The target is an arsenate reductase from an unclassified Bacteroidota bacterium, possibly just one domain of the protein: MIKMYIKPTCSTCRTAMQMAKECETEIEMIEYLIDTPSEKELLELTQQLGVKPFDLVRTKESLYKEKYEGKKISDKQWLKILHKNPILIERPIITDGTHAIIGRPPTLIADFLNKKQKTKKKSK

The starting design is a 90-residue minibinder: SRLIRRMEELKRAIEARDARRVVRDTRIVIRAAERYMREHPDVSREERLMLEGLVIVLREYLRNLENAEYYYNDMLDALDDLIAVMRRNQ

Computed backbone of the complex, before any changes:
Amino acid sequence: MIKMYIKPTCSTCRTAMQMAKECETEIEMIEYLIDTPSEKELLELTQQLGVKPFDLVRTKESLYKEKYEGKKISDKQWLKILHKNPILIERPIITDGTHAIIGRPPTLIADFLNKKQKTKKKSK
Amino acid sequence: SRLIRRMEELKRAIEARDARRVVRDTRIVIRAAERYMREHPDVSREERLMLEGLVIVLREYLRNLENAEYYYNDMLDALDDLIAVMRRNQ
Repeated sequence: MIKMYIKPTCSTCRTAMQMAKECETEIEMIEYLIDTPSEKELLELTQQLGVKPFDLVRTKESLYKEKYEGKKISDKQWLKILHKNPILIERPIITDGTHAIIGRPPTLIADFLNKKQKTKKKSK
Repeated sequence: SRLIRRMEELKRAIEARDARRVVRDTRIVIRAAERYMREHPDVSREERLMLEGLVIVLREYLRNLENAEYYYNDMLDALDDLIAVMRRNQ
């Protein structure tokens, strides 16, 4: 099952969704501001991405700058903060349950989906 | 390009939280992006989608000025991503 975590007003997410529609693979779109990943799910996403929880944090957000910038915060605490403050979560994220990527730029979404369908029809 | 310069000016206005400047520069960027798309029908699919996505988020911001902070970072993301693609192409 392929999942994509999105924010509908995000233009990169909107572009990624359009690219995903052109693929044959069924994709579950998750609005993470409404259906927020649990701390366990966030940990799994970081593992699938190969990153630390802080790498999921949108440091441009005023919440980050006002409350967290400059503070020493553990990985476990970041997962809790991200779960409680999902606006901080980087988007879009696409995952197949084993590997994930952040779709910035959004063409990475198409590349991710094409790897699943590599060599679809190379007729000669 | 002239579009990149306008986008950089909008970025600076957003970063400064200069609300009047953000509204003005947003309108300028929308016009510049729409003109750019008309004048360059052969841009890559990636670039065209990002130009269209930028215009959409900027118009949504203009319709929702009371909730500006909700849109500012979406706008910055769209500007950064598009500038990066345009610079990679030239």

The site on the target combines helical residues, including Ser11, Arg14, Thr15, Gln18, Glu22, Pro106 and Thr107, with loops carrying the basic residues Lys7, Arg58, Lys60, Arg91 and Arg104. The binder's third helix lies mainly against the helical part, and its fourth mainly faces the loops.

All structures here, and all verdicts on whether binding rises, falls or holds, come from computation rather than measurement. Each mutant is made from, and compared with, the working design, meaning the best one so far.

Q: The binder's Glu69, on helix 4, only grazes the target's Ser62. How does E69L alter the predicted interaction?

A: It diminishes it, and the mutant has no reliable docked position. So faint a contact doesn't explain the drop, though a greasy leucine may suit this peripheral spot poorly.

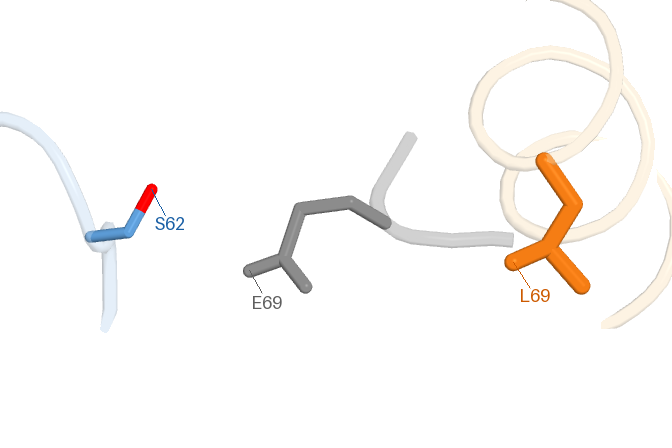
E69L overlaid on the working design near the target's Ser62, with the old side chain gray, the new one orange and target residues blue. Throughout, dashed lines are the polar contacts of just the one model drawn; the discussion ignores those that don't recur across predictions.

Q: The binder's Ile56, on helix 3, rests against the target's Arg14. True or false: I56E is predicted to favor binding.

A: False; predicted binding is about the same. Glu56 forms a salt bridge with Arg14, while the binder's Asn73 stops packing against the target's Lys60. The charge pair may simply repay the lost hydrophobic contact.

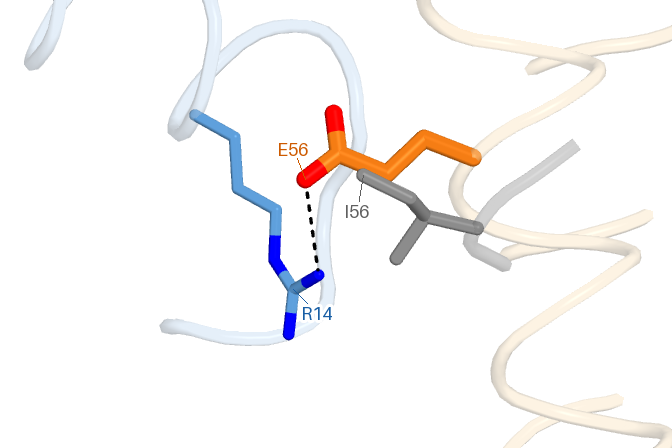
I56E beside the target's Arg14.

Q: Does I56M, another replacement for that isoleucine against Arg14, improve modelled binding?

A: No, it is on a par. Methionine also leans on Arg14, though the binder's Asn73 and Asp77 lose packing against the target's Lys60 and Arg104, respectively. Position 56 seems permissive, perhaps because arginine offers both a charged tip and a nonpolar stem.

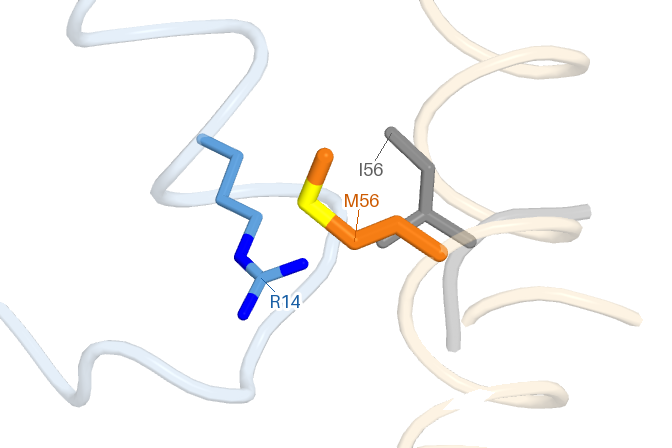
I56M beside the target's Arg14.

Q: The binder's Arg45, on helix 3, forms a salt bridge with the target's Glu22, and Ala78, on helix 4, brushes the target's Ser11. Should R45M/A78S make the binder stick better?

A: No, predicted binding stays roughly where it was. Met45 hardly reaches Glu22, but Ser78 hydrogen-bonds to Ser11, and the binder's Val57 settles against that serine too. Gains and losses may cancel, or neither may matter much.

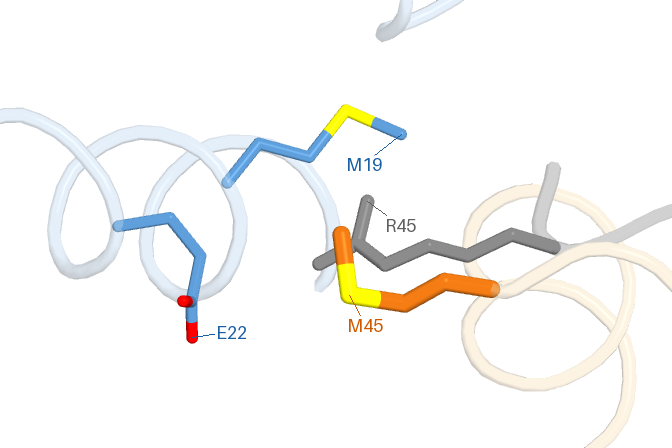
R45M with the target's Met19 and Glu22.

Q: The binder's Asn73, on helix 4, packs against the target's Lys60 and Glu61, hydrogen-bonding to the backbone of the first and to the second as well. What consequence does N73L have?

A: Essentially none for computed binding. Leucine keeps only the packing on Glu61, which suggests that those hydrogen bonds add little net benefit.

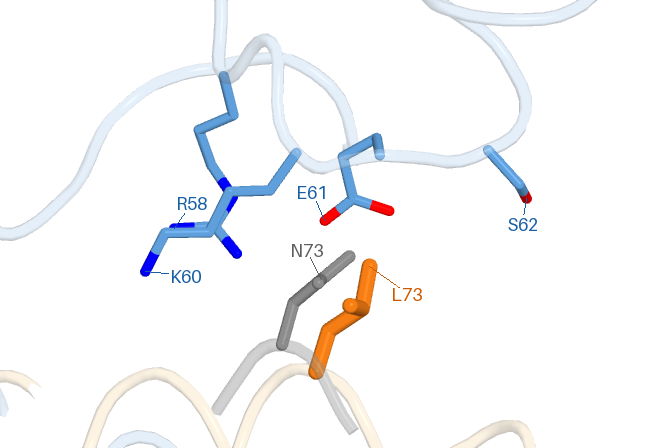
N73L among the target's Arg58, Lys60, Glu61 and Ser62.

Q: The binder's Glu60, on helix 3, makes a salt bridge with the target's Arg14. Up, down or flat: predicted binding after E60Y?

A: Down, with no convincing placement of the binder. Tyrosine removes a negative charge and adds a bulky ring, and either could be the trouble beside Arg14.

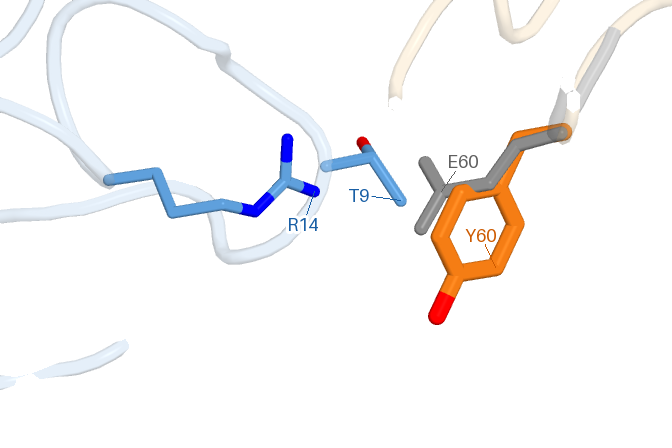
E60Y overlaid on the working design, with the target's Thr9 and Arg14.

Q: The binder's Asp77, on helix 4, forms salt bridges with the target's Arg58, Lys60 and Arg104, and also packs against Arg104. How does D77G alter the modelled interaction?

A: The interaction is diminished, and the docking becomes uncertain. The likely cause is the loss of an acid from the middle of a basic cluster, although glycine's flexibility may also loosen the helix.

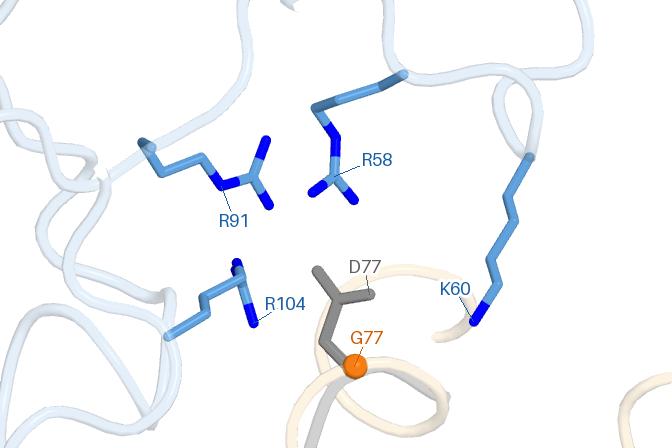
D77G amid the target's Arg58, Lys60, Arg91 and Arg104.

Q: Back to the binder's Glu69, which skims the target's Ser62. True or false: E69D would favor binding.

A: False; binding is predicted to be essentially unaffected. Asp69 makes no lasting contact with the target. Since aspartate is tolerated and leucine is not, charge or polarity may matter more here than touching Ser62.

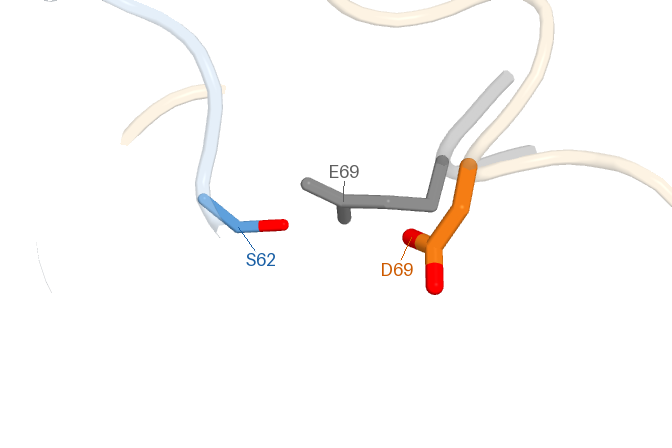
E69D near the target's Ser62.

Q: On the binder's helix 3, Glu46 hydrogen-bonds to and packs against the target's Thr107, while Glu60 pairs with the target's Arg14. Does E46R/E60F improve predicted binding?

A: No, it declines, and no trustworthy complex emerges. The ring at position 60 echoes E60Y, and losing two acids could also hurt against so basic a site. Neither mutation can be blamed individually.

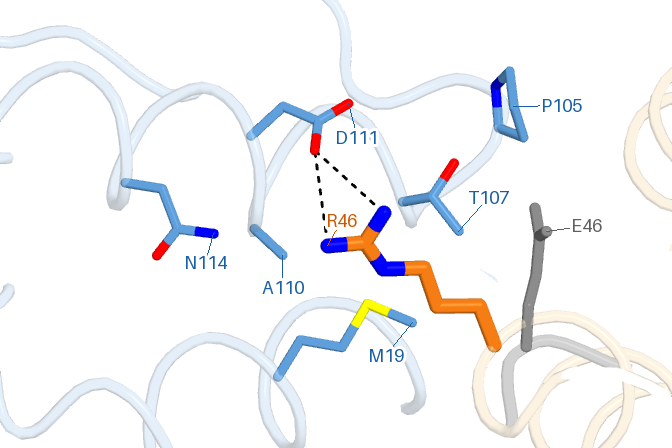
E46R with the target's Met19, Pro105, Thr107, Ala110, Asp111 and Asn114.

Q: The binder's Met50, on helix 3, lies against the target's Pro106. Its Asp81, on helix 4, hydrogen-bonds to the target's Thr12 and forms a salt bridge with Arg104. Is M50N/D81S expected to stick better?

A: No, predicted binding stays about level. Neither new residue holds a steady contact, and the binder shifts. Its Val57 and Glu60 now pack against the target's Thr9, while Glu60 gives up its bridge to Arg14 and helix 4 loses some packing on the target's Lys60 and Arg104. The new position may compensate, so the old contacts aren't necessarily idle.

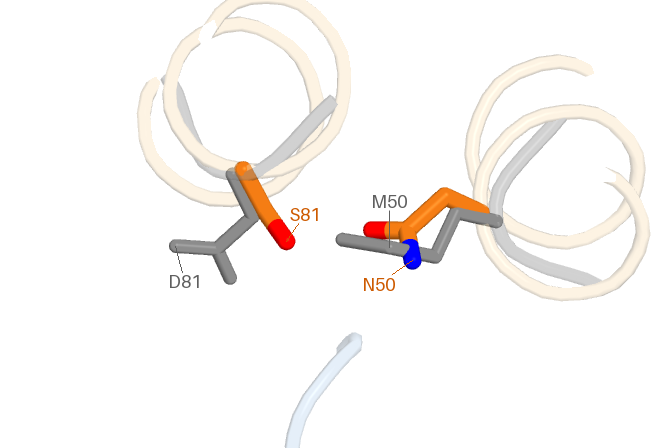
M50N/D81S with the earlier binder laid onto the mutant's pose, and no target residue near enough to draw.

Q: The binder's Leu49, on helix 3, packs against the target's Thr15 and Gln18. What does L49P do to computed binding?

A: Binding becomes weaker, and the binder finds no dependable orientation. Proline cannot donate the backbone hydrogen bond a helix needs, so it probably distorts helix 3 as well as removing leucine's packing.

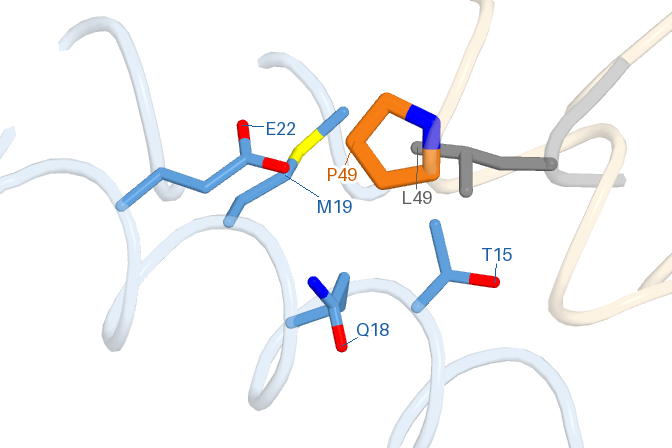
L49P with the target's Thr15, Gln18, Met19 and Glu22.

Q: The binder's Val57, on helix 3, lies just within reach of the target's Thr9, Ser11 and Arg14. Up, down or flat after V57Y?

A: Up, by a large predicted margin, and this mutant becomes the working design. Tyr57 packs against Ser11 and Arg14, apparently filling space that valine left open. Helix 4 adjusts too: Asp77 gains a backbone hydrogen bond with the target's Arg104, and Asp81 packs against the target's Pro105 and Pro106, though Asp74 loses its hydrogen bond to Thr9.

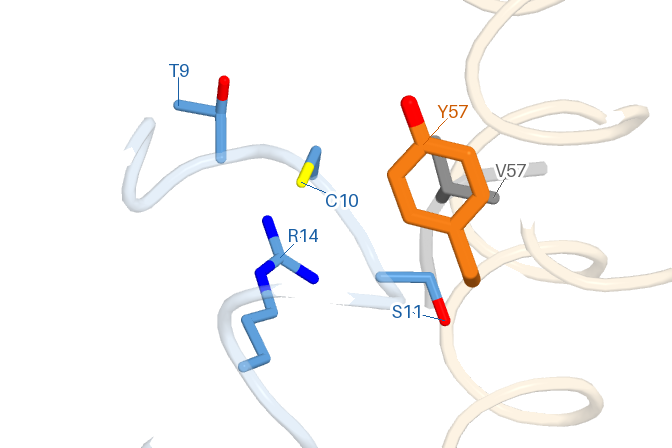
V57Y with the target's Thr9, Cys10, Ser11 and Arg14.

Q: The binder's Gly53, one helical turn from Tyr57, scarcely meets the target's Ser11 and Thr15. How does G53N alter the predicted interaction?

A: It enhances it, so Asn53 joins Tyr57 in the working design. The new amide hydrogen-bonds to the target's Thr15 and Gln18, plausibly satisfying polar partners that glycine had no side chain to reach.

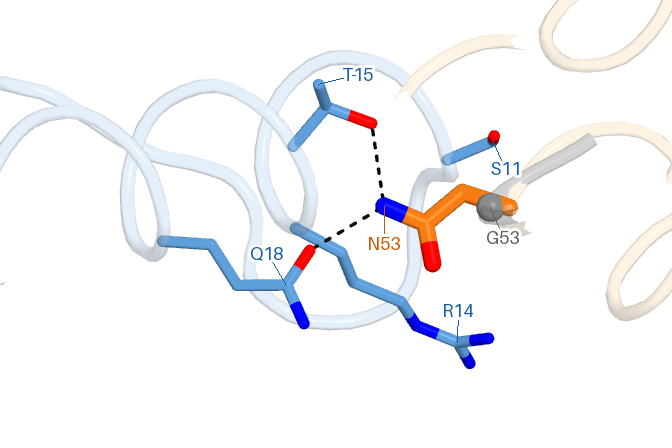
G53N with the target's Ser11, Arg14, Thr15 and Gln18.

Q: In the working design, the binder's Tyr57 sits against the target's Ser11. True or false: Y57Q is predicted to favor binding.

A: False; it disfavors binding in the model. Gln57 hydrogen-bonds to the backbone of the target's Thr9 instead. Other contacts reshuffle, with the binder's Asp77 gaining a salt bridge to the target's Arg91 but losing its backbone bond with Arg104. With both valine and glutamine trailing tyrosine, the broad ring looks like the useful feature.

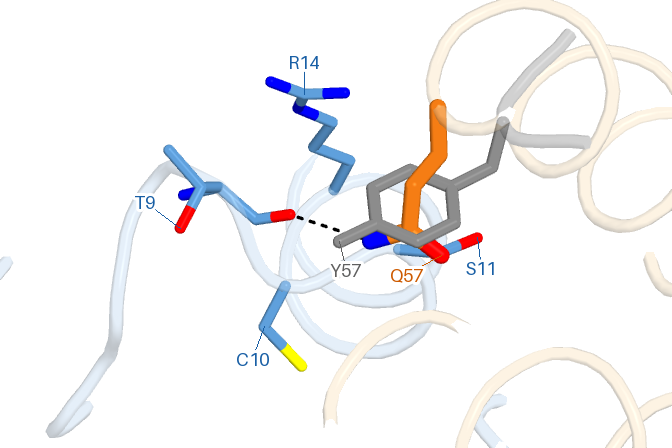
Y57Q with the target's Thr9, Cys10, Ser11 and Arg14.

Q: The binder's Glu46 now packs against the target's Met19 and Thr107. Its Asp81 hydrogen-bonds to the target's Thr12, bridges to Arg104 and packs along Arg104, Pro105 and Pro106. Does E46N/D81N improve modelled binding?

A: No, it declines. Asn46 keeps only Met19, and Asn81 retains Thr12 and the prolines but lets go of Arg104. The binder's Asp74 also loses its salt bridge to the target's Lys7. Weaker charge pairing is a reasonable explanation, but the two mutations can't be separated.

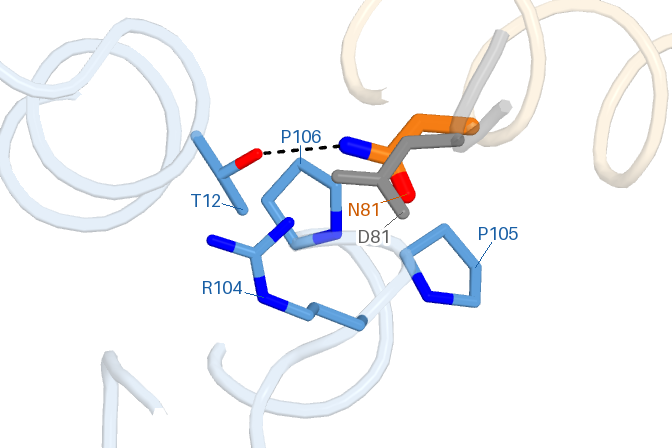
D81N with the target's Thr12, Arg104, Pro105 and Pro106.

Q: Starting from that same Asp81, held by the target's Thr12, Arg104 and prolines, would D81P make the binder stick better?

A: No, it makes predicted binding far worse. Pro81 only skims Thr12 and Arg104, and despite some new contacts elsewhere, the binder's Tyr57 leaves the target's Ser11 and its Asn73 leaves the target's Lys60. Serine was tolerated here in an earlier double mutant, so a disturbed helix 4 probably adds to the cost of losing the acid.

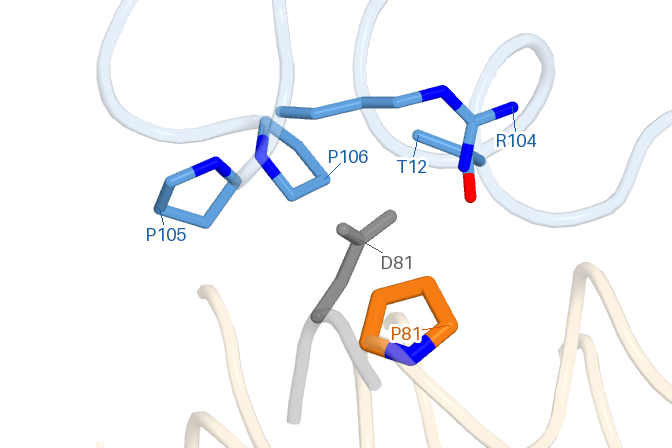
D81P with the target's Thr12, Arg104, Pro105 and Pro106.

Q: The binder's Arg45 still pairs with the target's Glu22, and its Glu46 rests on the target's Met19 and Thr107. What consequence does R45H/E46V have?

A: Predicted binding becomes stronger, and both mutations are kept. His45 hydrogen-bonds to Glu22 and packs against it. Val46 touches Met19, Pro106 and Thr107, and the binder's Val85 gains contact with Thr107. A compact hydrophobic residue plausibly suits this largely nonpolar patch better than glutamate, but the credit belongs to the pair.

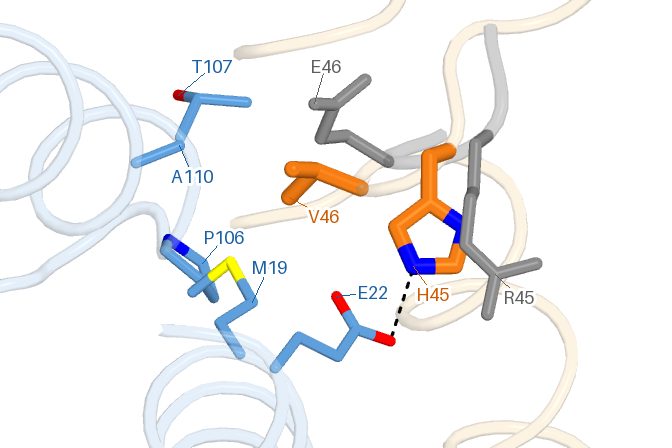
R45H/E46V with the target's Met19, Glu22, Pro106, Thr107 and Ala110.

The best design overall carries R45H/E46V/G53N/V57Y. It is predicted to bind far better than the start, with a confidently modelled interface: SRLIRRMEELKRAIEARDARRVVRDTRIVIRAAERYMREHPDVSHVERLMLENLVIYLREYLRNLENAEYYYNDMLDALDDLIAVMRRNQ

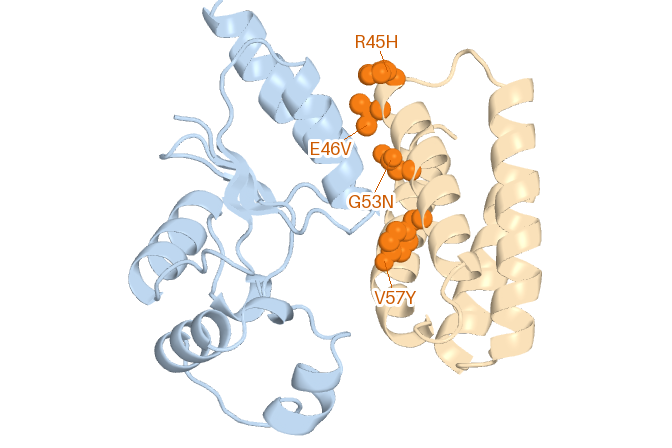
The final complex, with the target pale blue, the binder pale orange and side chains that differ from the start as orange spheres.

So what does this target want? The predictions favor an acidic face on the binder's helix 4, with Asp74, Asp77, Asp80 and Asp81 meeting the target's Lys7, Arg58, Lys60, Arg91 and Arg104. The evidence is most direct for Asp77 and Asp81, since Asp74 and Asp80 are never mutated.

On helix 3, they favor a large aromatic at 57 against the target's Ser11, a hydrogen-bonding amide at 53 for Thr15 and Gln18, and glutamate at 60 for Arg14. His45 and Val46 do well together beside the target's Glu22 and its Met19, Pro106 and Thr107 patch, with the binder's Leu49 and Met50 supplying nearby packing. Positions 56 and 73 have some latitude.

The predictions argue against proline at 49 or 81, glycine at 77, an aromatic at 60, leucine in place of the acid at 69, and giving up the ring at 57. The clearest computed gains come where a small residue that hardly reaches the target grows into one that matches the surface opposite.